# Mutating a minibinder against an Enterococcus PTS IIA component

The target is the IIA component of a glucose-subfamily PTS system from Enterococcus.

Target sequence: MIFGKKKGIFSPVKGEFIPLEEVADPVFAQKMMGDGVAVIPSSDEIVSPVVGTVTTIIEQKHALGLTMEGGQEVLVHMGIDTVELNGAPFEVYVKTGDHVEIGTPLAKMDRATVKVAGKDTVIMVIITGQQLNSHKLTKRTSVNQGDELGKL

Starting minibinder: MTLSELFRKYLGEKVDPDFPALGAEAFDRAKRGGVDLSEVDEEMLARAARRMGDYVAKHPGLSRKELAKLFEKFLKEVAKERRRERRRR

This is the structural model for those sequences.
Amino acid sequence: MIFGKKKGIFSPVKGEFIPLEEVADPVFAQKMMGDGVAVIPSSDEIVSPVVGTVTTIIEQKHALGLTMEGGQEVLVHMGIDTVELNGAPFEVYVKTGDHVEIGTPLAKMDRATVKVAGKDTVIMVIITGQQLNSHKLTKRTSVNQGDELGKL
Amino acid sequence: MTLSELFRKYLGEKVDPDFPALGAEAFDRAKRGGVDLSEVDEEMLARAARRMGDYVAKHPGLSRKELAKLFEKFLKEVAKERRRERRRR
Repeated sequence: MIFGKKKGIFSPVKGEFIPLEEVADPVFAQKMMGDGVAVIPSSDEIVSPVVGTVTTIIEQKHALGLTMEGGQEVLVHMGIDTVELNGAPFEVYVKTGDHVEIGTPLAKMDRATVKVAGKDTVIMVIITGQQLNSHKLTKRTSVNQGDELGKL
Repeated sequence: MTLSELFRKYLGEKVDPDFPALGAEAFDRAKRGGVDLSEVDEEMLARAARRMGDYVAKHPGLSRKELAKLFEKFLKEVAKERRRERRRR
């Protein structure tokens, strides 16, 4: 029985998990966009944190919308204020309508470009419309791509 | 309530159903337009979203970019009102 994979939230990148409240942007830290998790990346390769369907790729390519099988809406947001870079650090590998699994490549975010521009590289996974039923981690912790971070 | 939930409540499903994307674009635009998002609370978001809903009822067919611009406009207005309210106590 596959518990939690369809309801699971997994790390989209290798790096350091941080609680969403520790992100340096009040929009995310105060959960104005929703509950979620954050990872400071140590890799440029961003993968799907959920099982679902790609519903939106924002024009500047810094964020993607996904919808899980249960209807939950997910935002994968790459960096803070990275909309200002007009797509420069981003290469998106998926298109609207694509099915994704945990670990399906979504994008490359060139961390060097983001850092040179003076922007924060944190990757956020935001669930809108509900809170996570469980957060697996509550403090800064090293994670690999695909590690479980929570469940709906 | 999150911004996406407020948009769903006040704009309804006959506008763009991708409310997470609208929310992200709306906050990006408001920040770039000079809104201090650290002073924003749920009451302010609700006031802005309700005004958007009133406008959309009279002006259907707005794109996501147009809705994000409208949110910036109304959030700026609400922010000015809240600063005046706080000075009066």

Every structure and binding outcome here was computed, not measured.

## 1. Arginine 8 to glutamate

The first candidate changed arginine 8, in the binder's first helix, to glutamate. The arginine had formed a salt bridge with the target's Glu73. Relative to the starting design, the mutation greatly weakened the predicted association. No reliable binding arrangement emerged, probably because an attraction to Glu73 had become a repulsion.

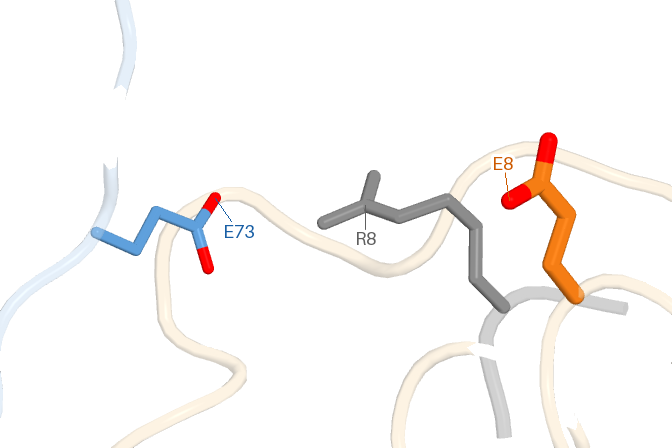
Arginine 8 to glutamate beside Glu73, with the old side chain gray, the new one orange and target residues blue. In every panel, a dashed line is a polar contact in that particular model; the text counts only contacts that most of the models share.

## 2. Aspartate 18 to glutamate

Aspartate 18, a binder loop residue hydrogen-bonded to the target's Thr56, became glutamate. The mutation was predicted to be a wash. Glu18 kept the bond and also rested against Thr56, so the extra length seemed tolerable but of little use. The starting sequence remained the working design.

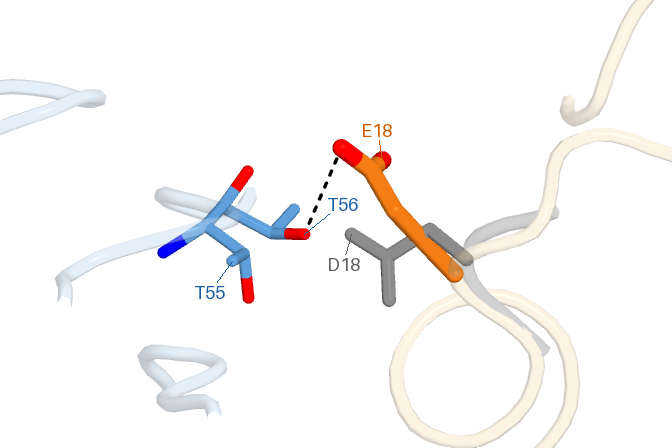
Aspartate 18 to glutamate, with target Thr55 and Thr56.

## 3. Proline 20 to glutamate, phenylalanine 27 to leucine

Both mutations fell in the binder's second helix. Pro20 had touched the target's Glu73 and Thr128, while Phe27 lay against its Val27, Met32 and Met33. Bearing the pair, the binder was predicted to bind far less strongly, and its placement became uncertain. An acid near Glu73 or a smaller side chain on the greasy methionine patch could each have been responsible.

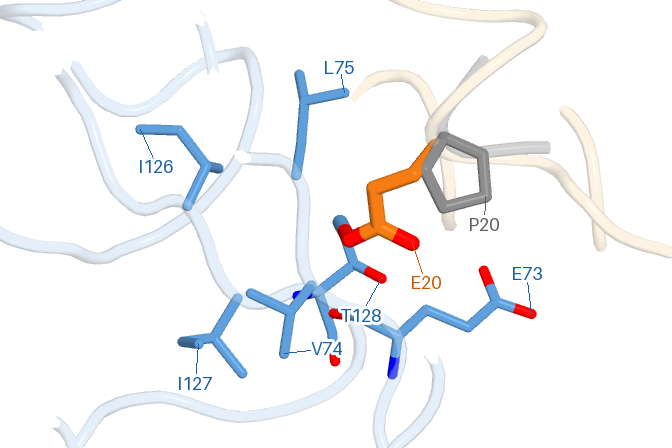
Proline 20 to glutamate, with target residues including Glu73, Leu75 and Thr128.

## 4. Lysine 31 to glutamate

Lysine 31, further along that helix, was changed to glutamate. It had made salt bridges with the target's Asp25 and Asp81. The candidate's predicted affinity trailed the working design's by a wide margin. Glu31 put a negative charge beside both aspartates, and that repulsion probably outweighed a new contact between binder Leu45 and target Met32.

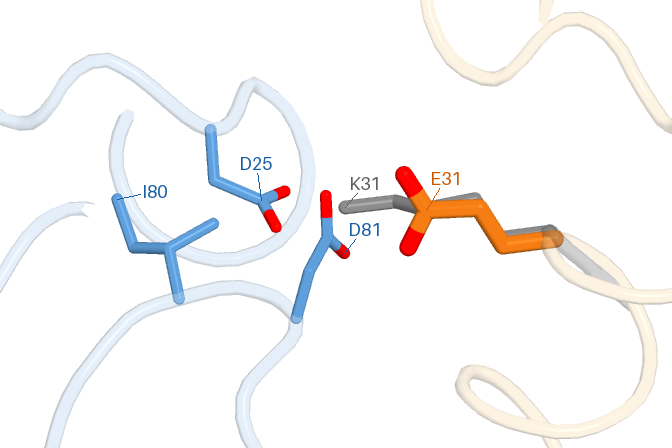
Lysine 31 to glutamate, with target Asp25, Ile80 and Asp81.

## 5. Proline 20 to leucine

This candidate changed proline 20, which sat against the target's Glu73 and Thr128, to leucine. The variant was predicted to gain affinity. Leu20 kept both neighbors, reached the target's Met33, Val74, Leu75, Ile126 and Ile127, and made a backbone hydrogen bond to Glu73. Binder Ser4 also gained a hydrogen bond to target Thr128, although binder Asp18 now lay near the like-charged Glu73.

Leucine probably filled a largely hydrophobic site that proline's compact ring could not. This became the working design.

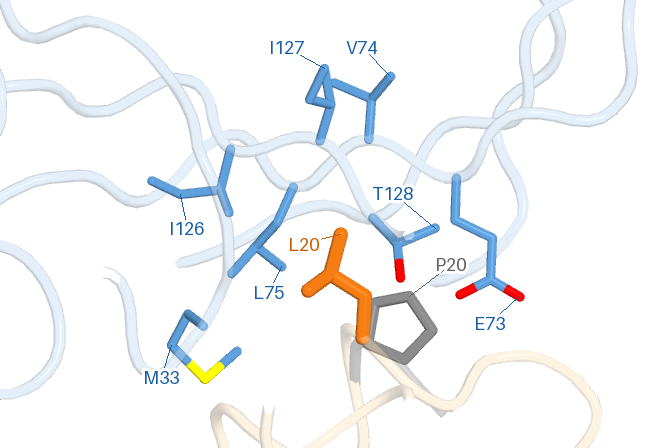
Proline 20 to leucine, with target residues including Met33, Leu75, Ile126 and Ile127.

## 6. Glutamate 25 to phenylalanine

Glutamate 25, which leaned on the target's Ile58 from the second helix, became phenylalanine. The mutation sharply weakened the modelled association relative to the working design. Phe25 still touched Ile58, and binder Asp18 gained a contact with target Thr56, so the contacts did not explain the loss.

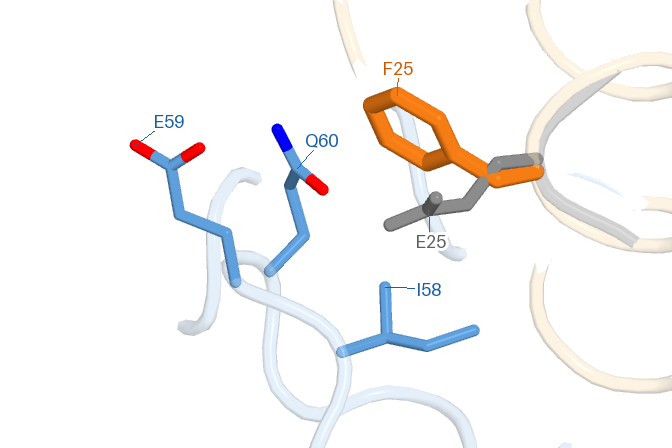
Glutamate 25 to phenylalanine, with target Ile58, Glu59 and Gln60.

## 7. Aspartate 18 to lysine

In the working design, aspartate 18 hydrogen-bonded to the target's Thr55 and Thr56 and sat near its Glu73. Changing it to lysine was predicted to make little difference. Lys18 lay against Thr55 and bonded to its backbone, but formed no salt bridge with Glu73. Relief from repulsion may have been offset by losing the Thr56 bond. The working design kept its aspartate.

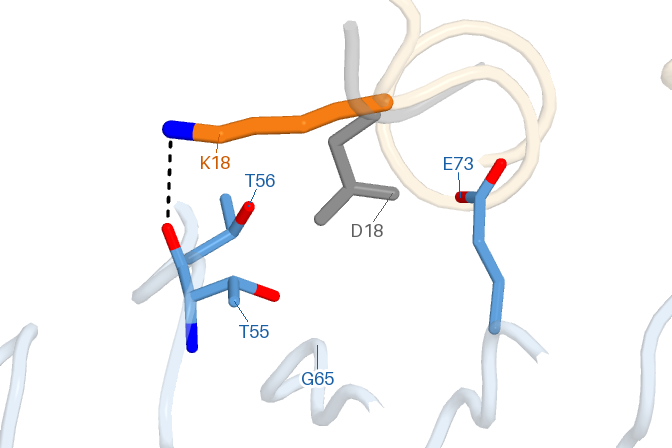
Aspartate 18 to lysine, with target Thr55, Thr56, Gly65 and Glu73.

## 8. Proline 17 to tyrosine, aspartate 18 to isoleucine

These mutations were neighbors in the binder's loop. Pro17 had only grazed the target's Glu73, while Asp18 bonded to its Thr55 and Thr56. With both substitutions, the binder was expected to bind much less strongly, and no dependable complex was found. Isoleucine's side chain cannot hydrogen-bond, and removing proline may have loosened the loop, but the two effects could not be separated.

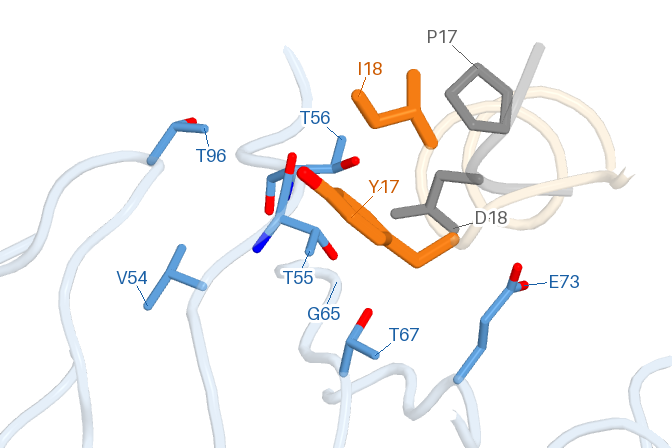
Proline 17 to tyrosine and aspartate 18 to isoleucine, laid onto the earlier design's pose near target Thr55, Thr56 and Glu73.

## 9. Glutamate 25 to proline, leucine 37 to lysine

Before these mutations, the binder's Glu25 touched target Ile58, and its loop residue Leu37 touched target Val27. The pair's computed affinity fell far short of the working design's.

The binder shifted, with Pro25 meeting the target's Ile58 and Leu75, and Lys37 trading Val27 for a salt bridge with target Asp81. Despite other new contacts, binder Thr2 left the target's Met32 and Met33, and binder Ser4 lost its bond to Thr128. Proline may have distorted the helix, or the lost hydrophobic contact may have mattered more than the new charge pair.

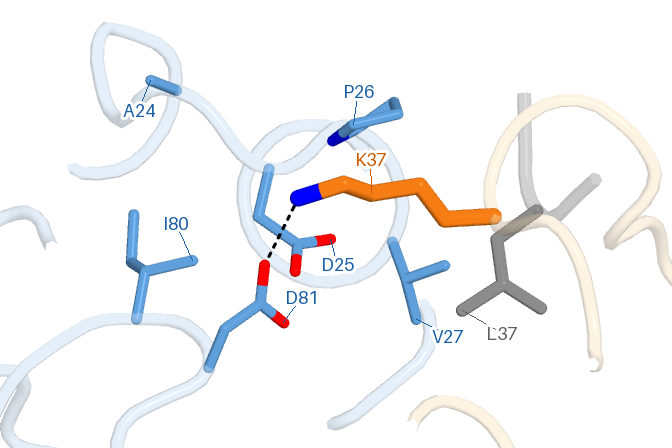
Leucine 37 to lysine, with target residues including Val27 and Asp81.

## 10. Aspartate 18 to serine, aspartate 28 to phenylalanine

This candidate replaced two binder aspartates. Asp18 had bonded to the target's Thr55 and Thr56, while Asp28, in the second helix, bonded to its His62 and touched Val83. The variant was predicted to lose a great deal of affinity.

Ser18 held only Thr56. Phe28 lay against the target's Asp81, Val83 and Glu84, without the histidine bond. The binder's Ala21, Ala24 and Glu25 all lost contacts, suggesting that the bulky ring lifted the helix, though serine could have contributed.

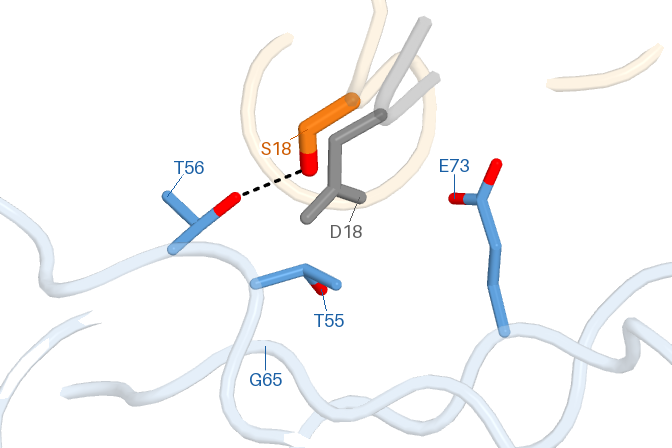
Aspartate 18 to serine, with target Thr55, Thr56, Gly65 and Glu73.

## 11. Valine 40 to glutamate

Valine 40, a binder loop residue that had nestled against the target's Met32, became glutamate. The mutation greatly weakened the predicted association and left no trustworthy docking position. A charged group was probably a poor partner for the nonpolar methionine.

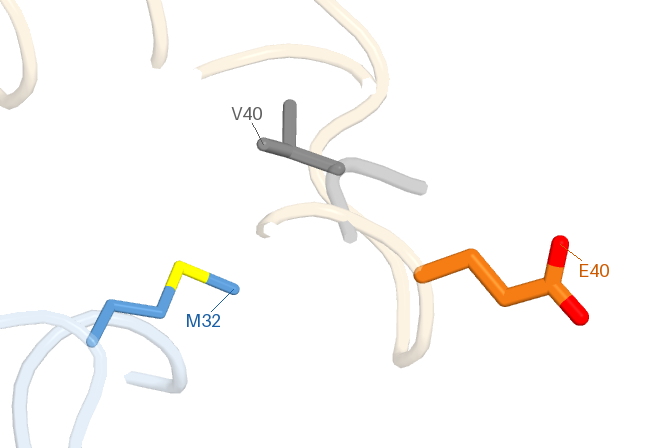
Valine 40 to glutamate, laid onto the earlier design's pose beside target Met32.

## 12. Aspartate 18 to asparagine, alanine 24 to valine

The binder's Asp18 had bonded to target Thr55 and Thr56 near Glu73, while Ala24, in the second helix, touched target Leu75. Together, the mutations were predicted to be an improvement.

Asn18 hydrogen-bonded to Thr55 and the backbone of target Leu66, and settled against the target's Gly65 and Glu73. Val24 kept Leu75 and reached target His77. Binder Phe19 gained contact with Glu73, while a few contacts went, including binder Leu20's backbone bond to that residue.

Asparagine offered hydrogen bonds without a repelling charge, and valine added nonpolar surface. Either or both could have helped, and both entered the working design.

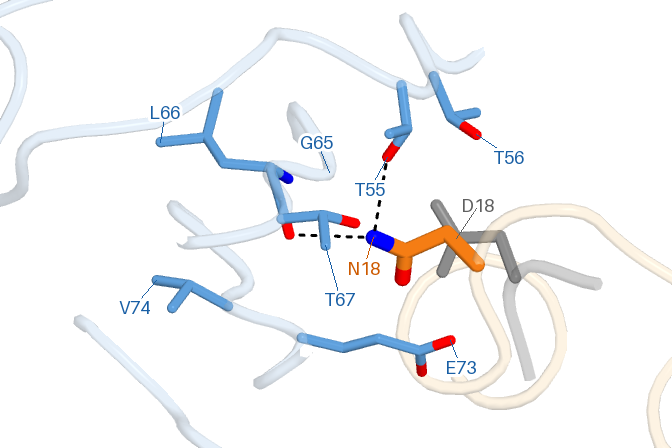
Aspartate 18 to asparagine, with target residues including Thr55, Gly65, Leu66 and Glu73.

## 13. Threonine 2 to leucine, asparagine 18 to leucine

Near the binder's N-terminus, Thr2 had touched the target's Met32 and Met33. Asn18 had bonded to target Thr55 and the Leu66 backbone. Carrying leucine at both positions, the binder was predicted to bind far less strongly.

It shifted, moving Leu2 onto the target's Gly34 and Thr128 and leaving Leu18 just brushing Thr56. Binder Ser4 lost its bond to Thr128, and binder Phe19 lost its hold on Glu73. Stripping the loop of hydrogen bonds was a plausible cause, but so was enlarging residue 2.

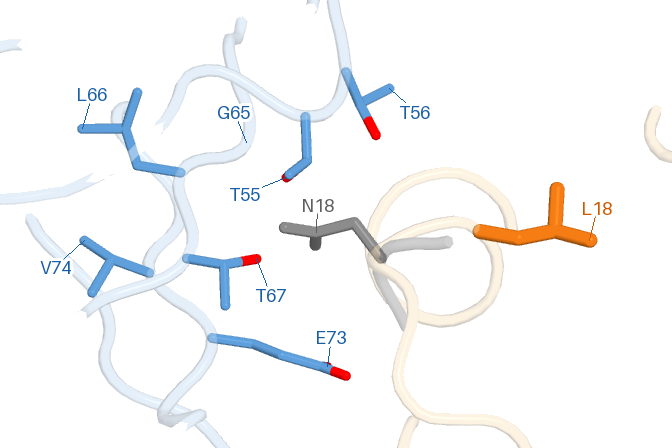
Asparagine 18 to leucine, with target residues including Thr55, Thr56, Leu66 and Glu73.

## 14. Phenylalanine 19 to arginine, aspartate 28 to serine

In the binder's second helix, Phe19 had lain against target Glu73 and bonded to it through the backbone. Asp28 had engaged the target's His62 and Val83. The computed affinity with both mutations was far below the working design's.

Arg19 found no lasting partner, despite the target's acidic surface, and Ser28 bonded to target Asp81 and Glu84 instead of His62. The binder moved, gaining contacts through Leu3 and Pro17 but losing those of Thr2 and Ser4. Either mutation could have unseated the helix.

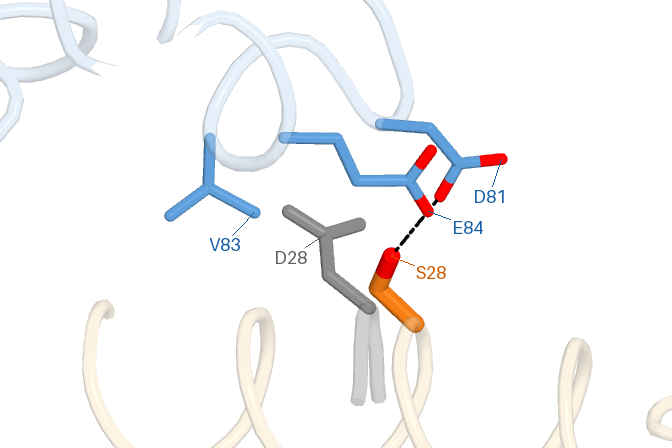
Aspartate 28 to serine, with the old binder laid onto the new pose near target Asp81, Val83 and Glu84.

## 15. Lysine 14 to leucine

Lysine 14, a binder loop residue with no consistent target contact, became leucine. The variant was expected to lose affinity. Leu14 also stayed clear of the target, but binder Asn18 gave up the target's Gly65, Leu66 and Glu73 while gaining a bond to Thr56. The effect was probably indirect, through the loop's shape.

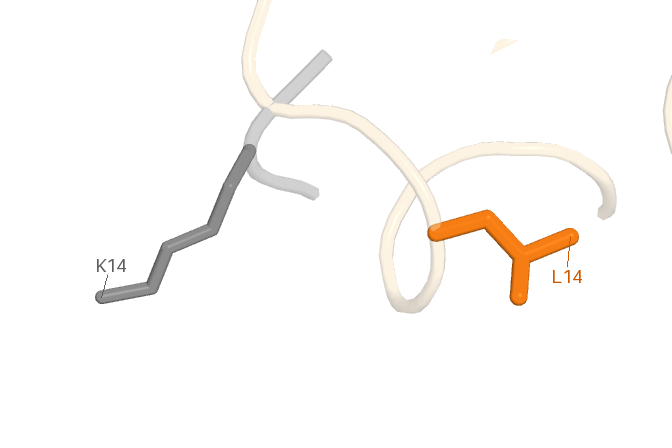
Lysine 14 to leucine, with the old binder laid onto the new pose and no target residue close enough to draw.

## What this target wants

The best design was candidate 12, which combined proline 20 to leucine, aspartate 18 to asparagine and alanine 24 to valine. Its modelled interface was confident, and it was predicted to bind far better than the starting design.

Final sequence: MTLSELFRKYLGEKVDPNFLALGVEAFDRAKRGGVDLSEVDEEMLARAARRMGDYVAKHPGLSRKELAKLFEKFLKEVAKERRRERRRR

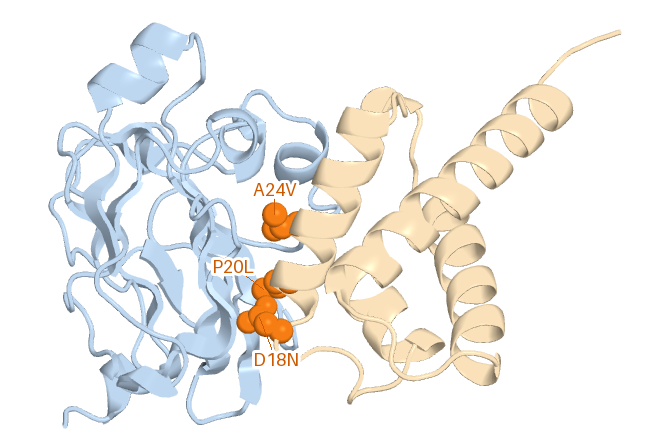
The final complex, with the target pale blue, the binder pale orange and side chains that differ from the start as orange spheres.

The predictions favor a hydrophobic face on the binder's second helix. Leu20, the only mutation that helped alone, fits among the target's Met33, Leu75, Ile126 and Ile127. Val24 covers target Leu75 and His77, while Phe27 covers target Val27, Met32 and Met33. Nonpolar residues also appear to suit binder loop positions 37 and 40.

Around this face, they favor positive charge opposite the target's acids: Arg8 for Glu73, and Lys31 for Asp25 and Asp81. Binder Lys65 similarly pairs with target Glu59, though it was never varied. Position 18 appears to suit a hydrogen-bonding side chain, with asparagine in the best design, and Asp28 seems worth keeping for the target's His62. The evidence for Phe27, Leu37, Asp28, Val24 and Asn18 comes from paired mutations and is less certain.

The predictions argue against glutamate at binder positions 8, 31 and 40, phenylalanine at 25, and leucine at 14, even though that position sits off the interface.